# Side-chain swaps in a minibinder for a DUF6633 family protein

The target was a DUF6633 family protein from Tannerella forsythia.

Target sequence: MCRDEDRIFDRDQTESFPSLNRIRLAFGAETSETLVFLHLKDFCNAEGIKNYNPIQMQDIGEVITSEYGFINVGELAVFFRKLKAGKYGRTFGNSLQCTAITGALNEFLAYRSREIDRIEQRKREAERNKLFEIKEQTDQKQ

Starting minibinder: MSRPFRLPKGVKDVDDKDEAKDVFEERLEELLEGYSEEEKEEFRDIFKEALAEKLDEYFDDDDDDDDDDDDEDDLADLIAYLLIKVVTRLLFR

All structures and binding outcomes here were predicted by computer, and none was measured.

## F47L/I84Y

This mutant was predicted to bind far worse than the starting design, and could not be placed reliably on the target. The binder's I84, in helix 4, had rested against target L35, L38 and H39, while F47 only grazed target F27. Tyrosine may have been too bulky for the isoleucine's site, though the swaps were not tested separately.

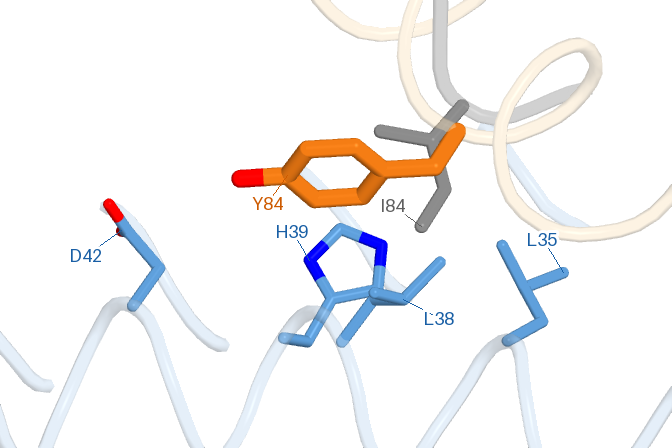
I84Y beside target L35, L38, H39 and D42, with the old side chain gray, the new one orange and target residues blue. These views use one predicted model apiece and draw its polar contacts as dashes; the discussion ignores those that don't recur across predictions.

## F24Y/R27Y/L28I

These helix 1 swaps were predicted to be severely damaging. Binder R27 had lain against target F27 and hydrogen-bonded to the backbone of target A26, while binder F24 and L28 merely brushed that phenylalanine. No dependable model of the complex emerged to show which change mattered.

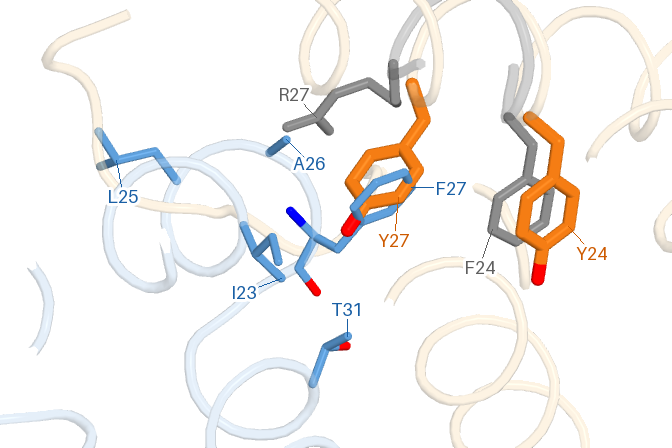
R27Y and F24Y laid onto the earlier pose, near target I23, A26 and F27.

## L83M/F92H

The pair scored far below the starting design, and its binding position was uncertain. In the binder's helix 4, L83 had met target I23 and L35, and F92 had met target A77 and R81. Methionine is more flexible than leucine and histidine more polar than phenylalanine, so either could have loosened the fit.

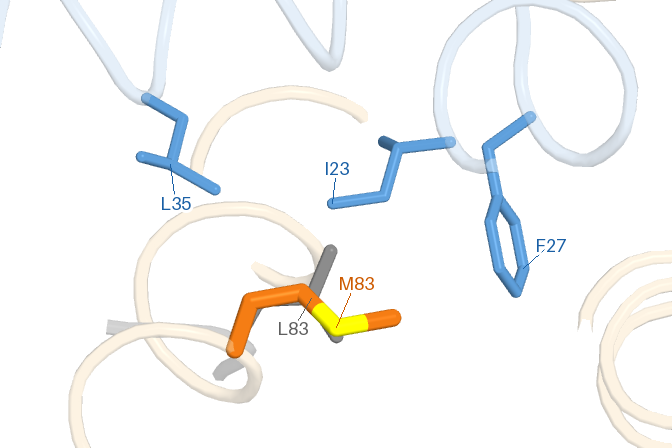
L83M with target I23, F27 and L35.

## F24H/F43L

Replacing these phenylalanines was predicted to impair binding greatly, leaving no convincing complex. Binder F43, in helix 2, had covered target F17 and P18, and leucine offers less surface for such ring contacts. F24 had hardly reached the target, but histidine there might have disturbed the binder's own fold.

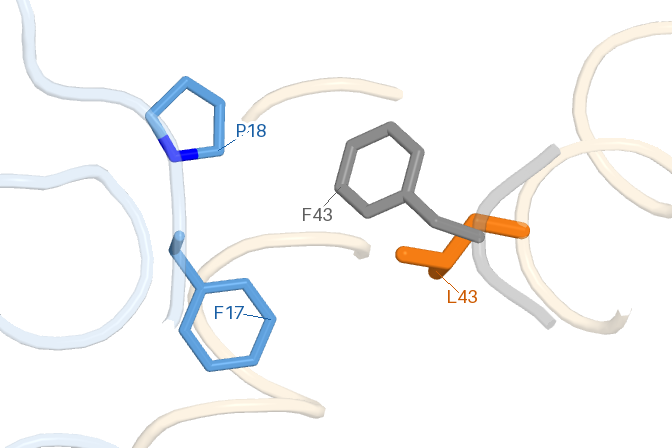
F43L laid onto the earlier pose, beside target F17 and P18.

## Y35F/S36K

This mutant was predicted to bind better and became the working design. The binder's loop residue Y35 had touched target S16, F17 and R22, hydrogen-bonding to the F17 backbone. Phenylalanine gave up that bond but lay along target E15, S16, F17 and P18, suggesting that the ring's fit mattered more than the hydroxyl. K36 only skimmed target D12. Elsewhere, binder E39 reached target S16, and binder R93 was no longer near the like charge of target R7.

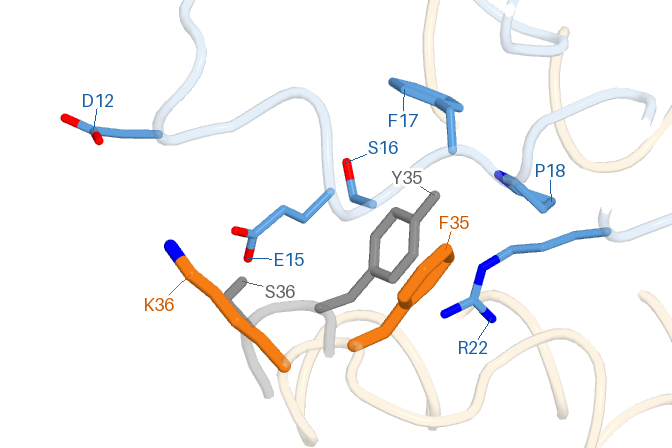
Y35F and S36K with target D12, E15, S16, F17, P18 and R22.

## L31W/Y81I/I84M

Together these swaps were predicted to be very harmful, and the binder found no trustworthy placement. Its L31, in helix 1, had nestled among target P18, R22, I23, A26 and F27, where tryptophan might well not fit. However, the well-seated I84 was also replaced, as was Y81 at the fringe of target L38.

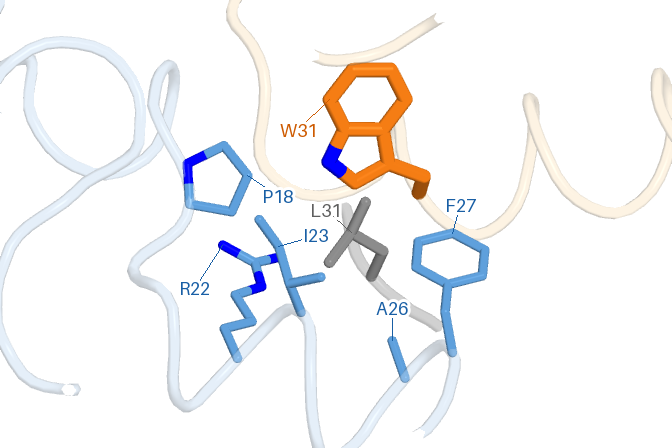
L31W among target P18, R22, I23, A26 and F27.

## R27V/L91Y

The mutant scored far below the working design and gave no reliable complex. Binder R27 had leaned on target A26 and F27, and L91, in helix 4, on target F17 and G74. Valine lacks arginine's reach, while tyrosine adds bulk where leucine had approached a glycine closely.

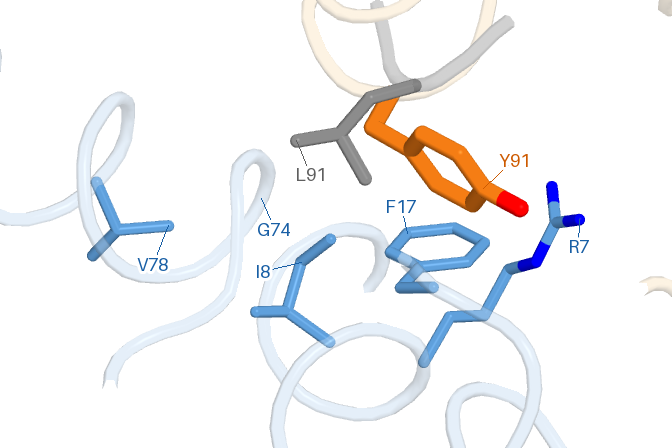
L91Y near target R7, I8, F17, G74 and V78.

## R27F/I79Y

Introducing these aromatic residues was predicted to impair binding sharply. The binder's R27 and I79 had both contacted target F27, with I79 also touching target T31. Adding rings around that phenylalanine may have crowded it, although the model was too uncertain to show this.

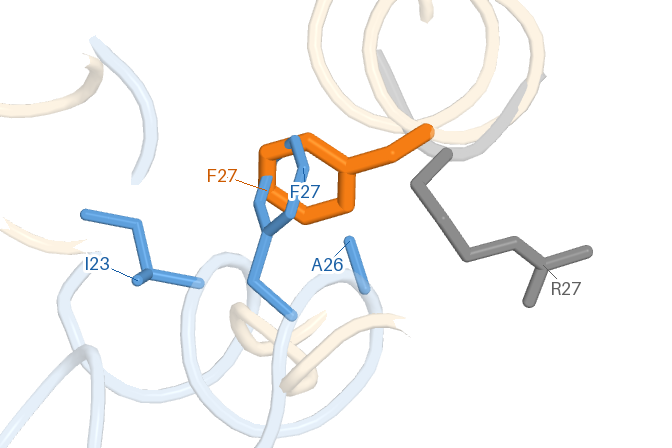
R27F laid onto the earlier pose, with target I23, A26 and F27.

## F35T/L90F

Binding was predicted to be much worse. Threonine at binder position 35 kept only target S16 from the stretch that phenylalanine had covered. Binder F90 lost the leucine's contact with target F17 and scarcely reached target R7. Both swaps thus withdrew nonpolar contact from F17, a plausible cause, and binder L31 also lost its backbone hydrogen bond to target R22.

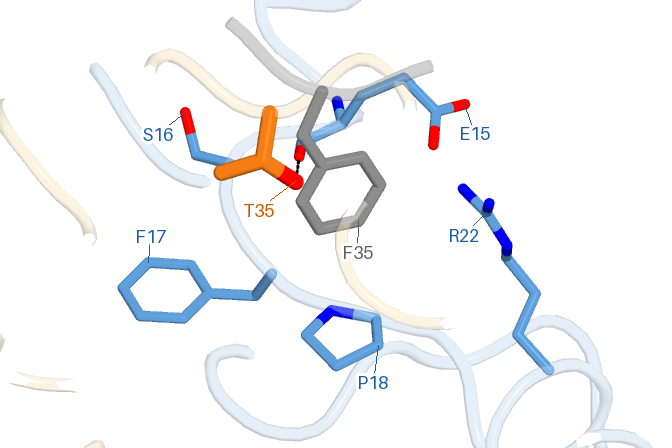
F35T beside target E15, S16, F17, P18 and R22.

## R27K/E33H

These swaps were predicted to be harmless but offered no gain, so the working design stood. Binder K27 lost target A26 yet still met target F27, as its long, arginine-like stem would allow. The binder's loop residue 33 hydrogen-bonded to target R22 through its backbone, which histidine could do as well as glutamate.

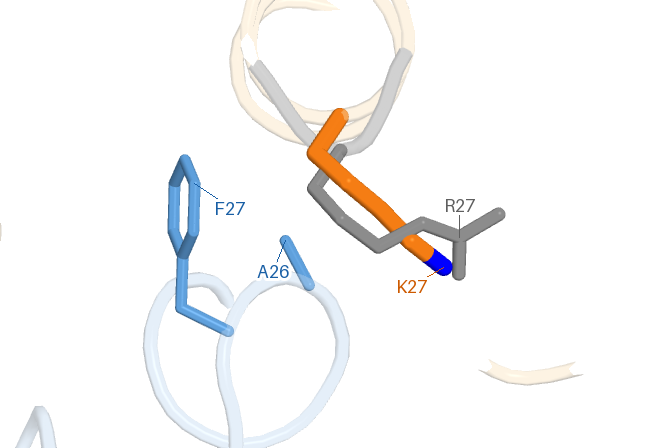
R27K with target A26 and F27.

## R27W/I84F/L91F

This mutant was predicted to bind far worse. Binder W27 retained target F27, and F84 kept the isoleucine's partners while adding target D42. Binder F91, however, left target F17 and G74 for I8, and binder L31 lost target P18 and its bond to R22. The larger rings seemed to have shifted the binder out of its fit.

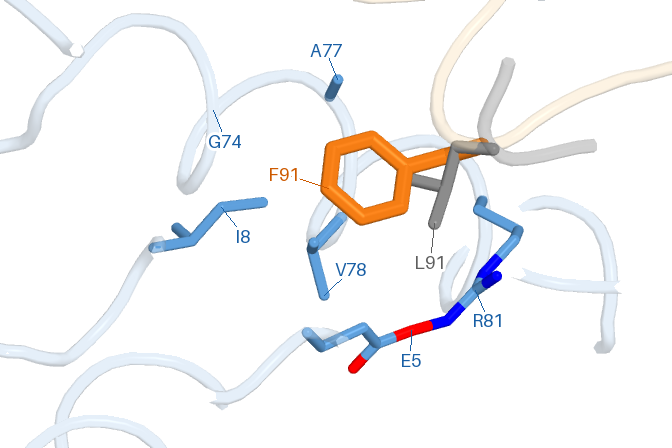
L91F with the old binder laid onto the new pose, near target I8, G74, A77 and V78.

## E33K/E39S/F92I

The combination was predicted to be tolerated, without improvement, and was not kept. Binder K33 preserved the backbone bond to target R22 despite the reversed charge, and S39 hydrogen-bonded to target S16. Binder I92 gave up the phenylalanine's contacts with target A77, V78 and R81, so these were either dispensable or compensated for.

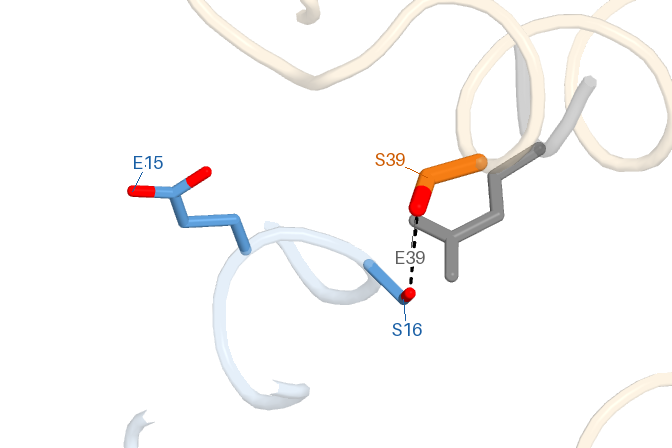
E39S beside target E15 and S16.

## E33Q/L91Y

This pair scored below the working design. Binder Q33 maintained the backbone bond to target R22, as histidine and lysine had. Suspicion therefore fell on binder Y91, which, like phenylalanine before it, traded target F17 and G74 for I8.

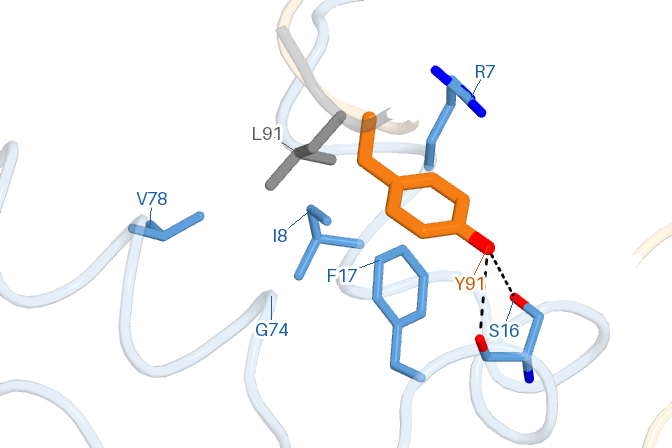
L91Y with target R7, I8, S16, F17, G74 and V78.

## F35Y/I84V

The two swaps were predicted to impair binding. Restored tyrosine at binder position 35 touched target E15, F17 and P18, but missed S16 and did not regain its original hydrogen bond. The shorter binder V84 held target L35 and L38 but lost H39. Either loss could have contributed.

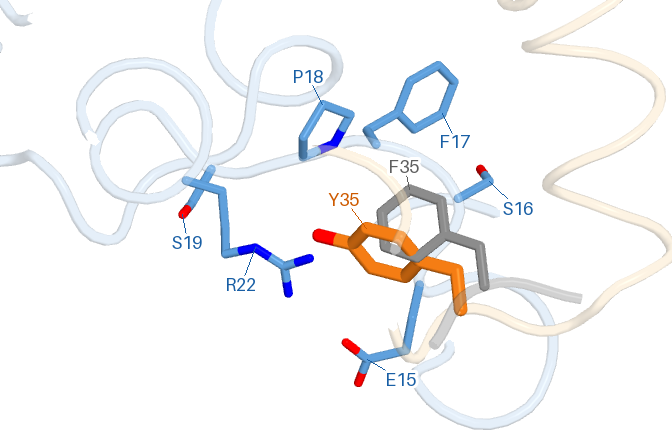
F35Y along target E15, S16, F17, P18, S19 and R22.

## E39A/D77E

This change was predicted to be advantageous, and both swaps entered the working design. Binder A39, in helix 2, still touched target S16 while shedding a negative charge near target E15, possibly easing repulsion. In helix 4, binder D77 had only grazed target T34 and L38, whereas the longer glutamate settled against T34. Binder L90 also recovered a backbone hydrogen bond to target R7, although binder R93 again approached that like charge.

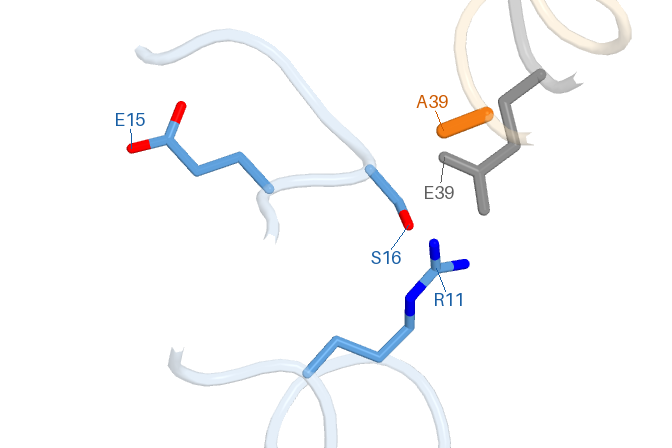
E39A near target R11, E15 and S16.

## R6Q/R27H

Predicted binding was essentially unchanged, and neither swap was retained. Binder position 6 had no lasting contact with the target as either residue. Binder H27 stayed against target F27 and hydrogen-bonded to the A26 backbone, showing that a small polar ring could be accommodated there.

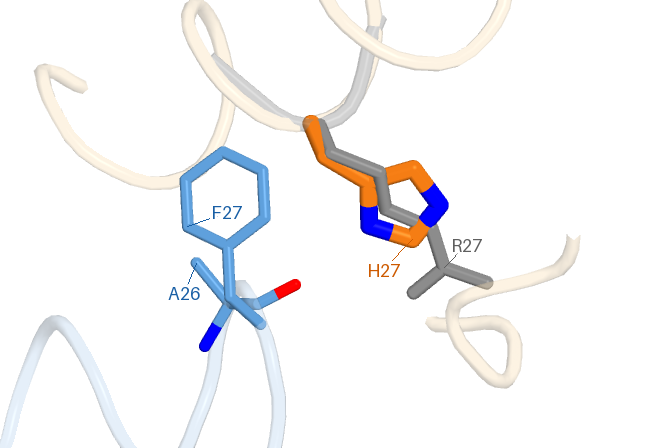
R27H with target A26 and F27.

## L28V/I79A/R93Q

These swaps were predicted to improve binding and were carried forward. Binder A79 lost target T31 but kept F27, which binder L83 now reached too, while binder S2 met target G28. The smaller side chain may have let the surfaces settle together. Binder Q93 made no lasting contact but removed the positive charge near target R7, another possible benefit. Binder V28, like the leucine, only brushed target F27.

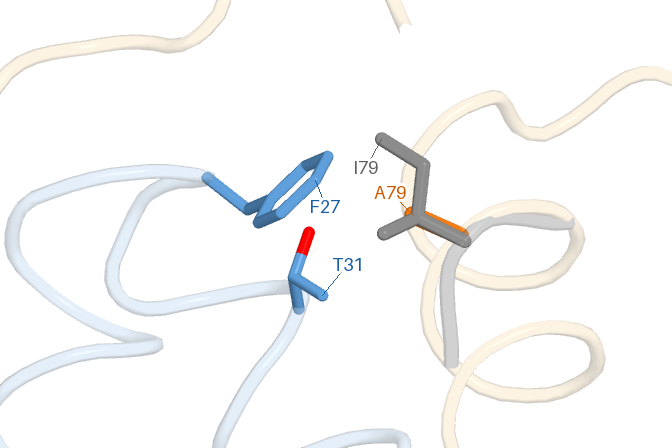
I79A beside target F27 and T31.

## M1G/A76I/V87G

The mutant scored about level with the working design and was set aside. Binder I76 added target T34 to the alanine's contacts with E30 and T31, whereas binder G87 nearly lost the valine's hold on target F17 and V73. Gain and loss may have cancelled. Binder G1 gave up only faint contacts with target R24 and L25.

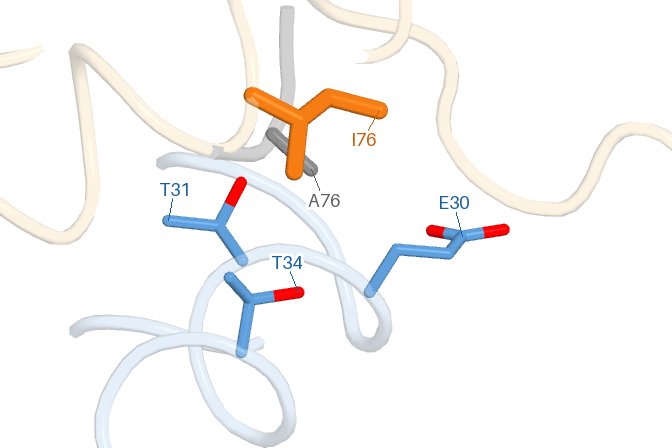
A76I with target E30, T31 and T34.

## The resulting design

The best design carried L28V, Y35F, S36K, E39A, D77E, I79A and R93Q. It was predicted to bind far better than the starting design, with a confidently modelled interface.

Final sequence: MSRPFRLPKGVKDVDDKDEAKDVFEERVEELLEGFKEEAKEEFRDIFKEALAEKLDEYFDDDDDDDDDDDDEDDLAELAAYLLIKVVTRLLFQ

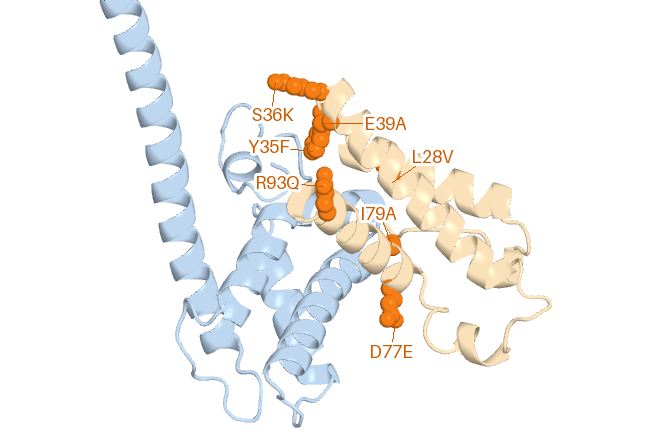
The final complex, with the target pale blue, the binder pale orange and side chains that differ from the start as orange spheres.

## What the target wants from a binder

The predictions favored a closely fitted, largely nonpolar interface, though swaps always came in groups and single-position preferences remain inferences. Binder L31 sat among target P18, R22, I23, A26 and F27, with F35 along the target's E15 to P18 loop and F43 against P18. Helix 4 supplied aliphatic side chains: L83 for target I23, F27 and L35, I84 for target L35, L38 and H39, and L90 and L91 for target F17.

Small residues suited binder positions 39 and 79, and glutamate at 77 reached target T34. Position 27 accepted arginine, lysine or histidine, while position 33 bonded through its backbone and allowed either charge. Near target R7, the best model had a salt bridge from binder E42 and no positive side chain at binder position 93.

The predictions disfavored added bulk at the fitted sites. Every mutant that introduced phenylalanine, tyrosine or tryptophan at binder position 27, 31, 79, 84, 90 or 91 was predicted to bind worse, as were those that replaced the phenylalanine at 35 or 43.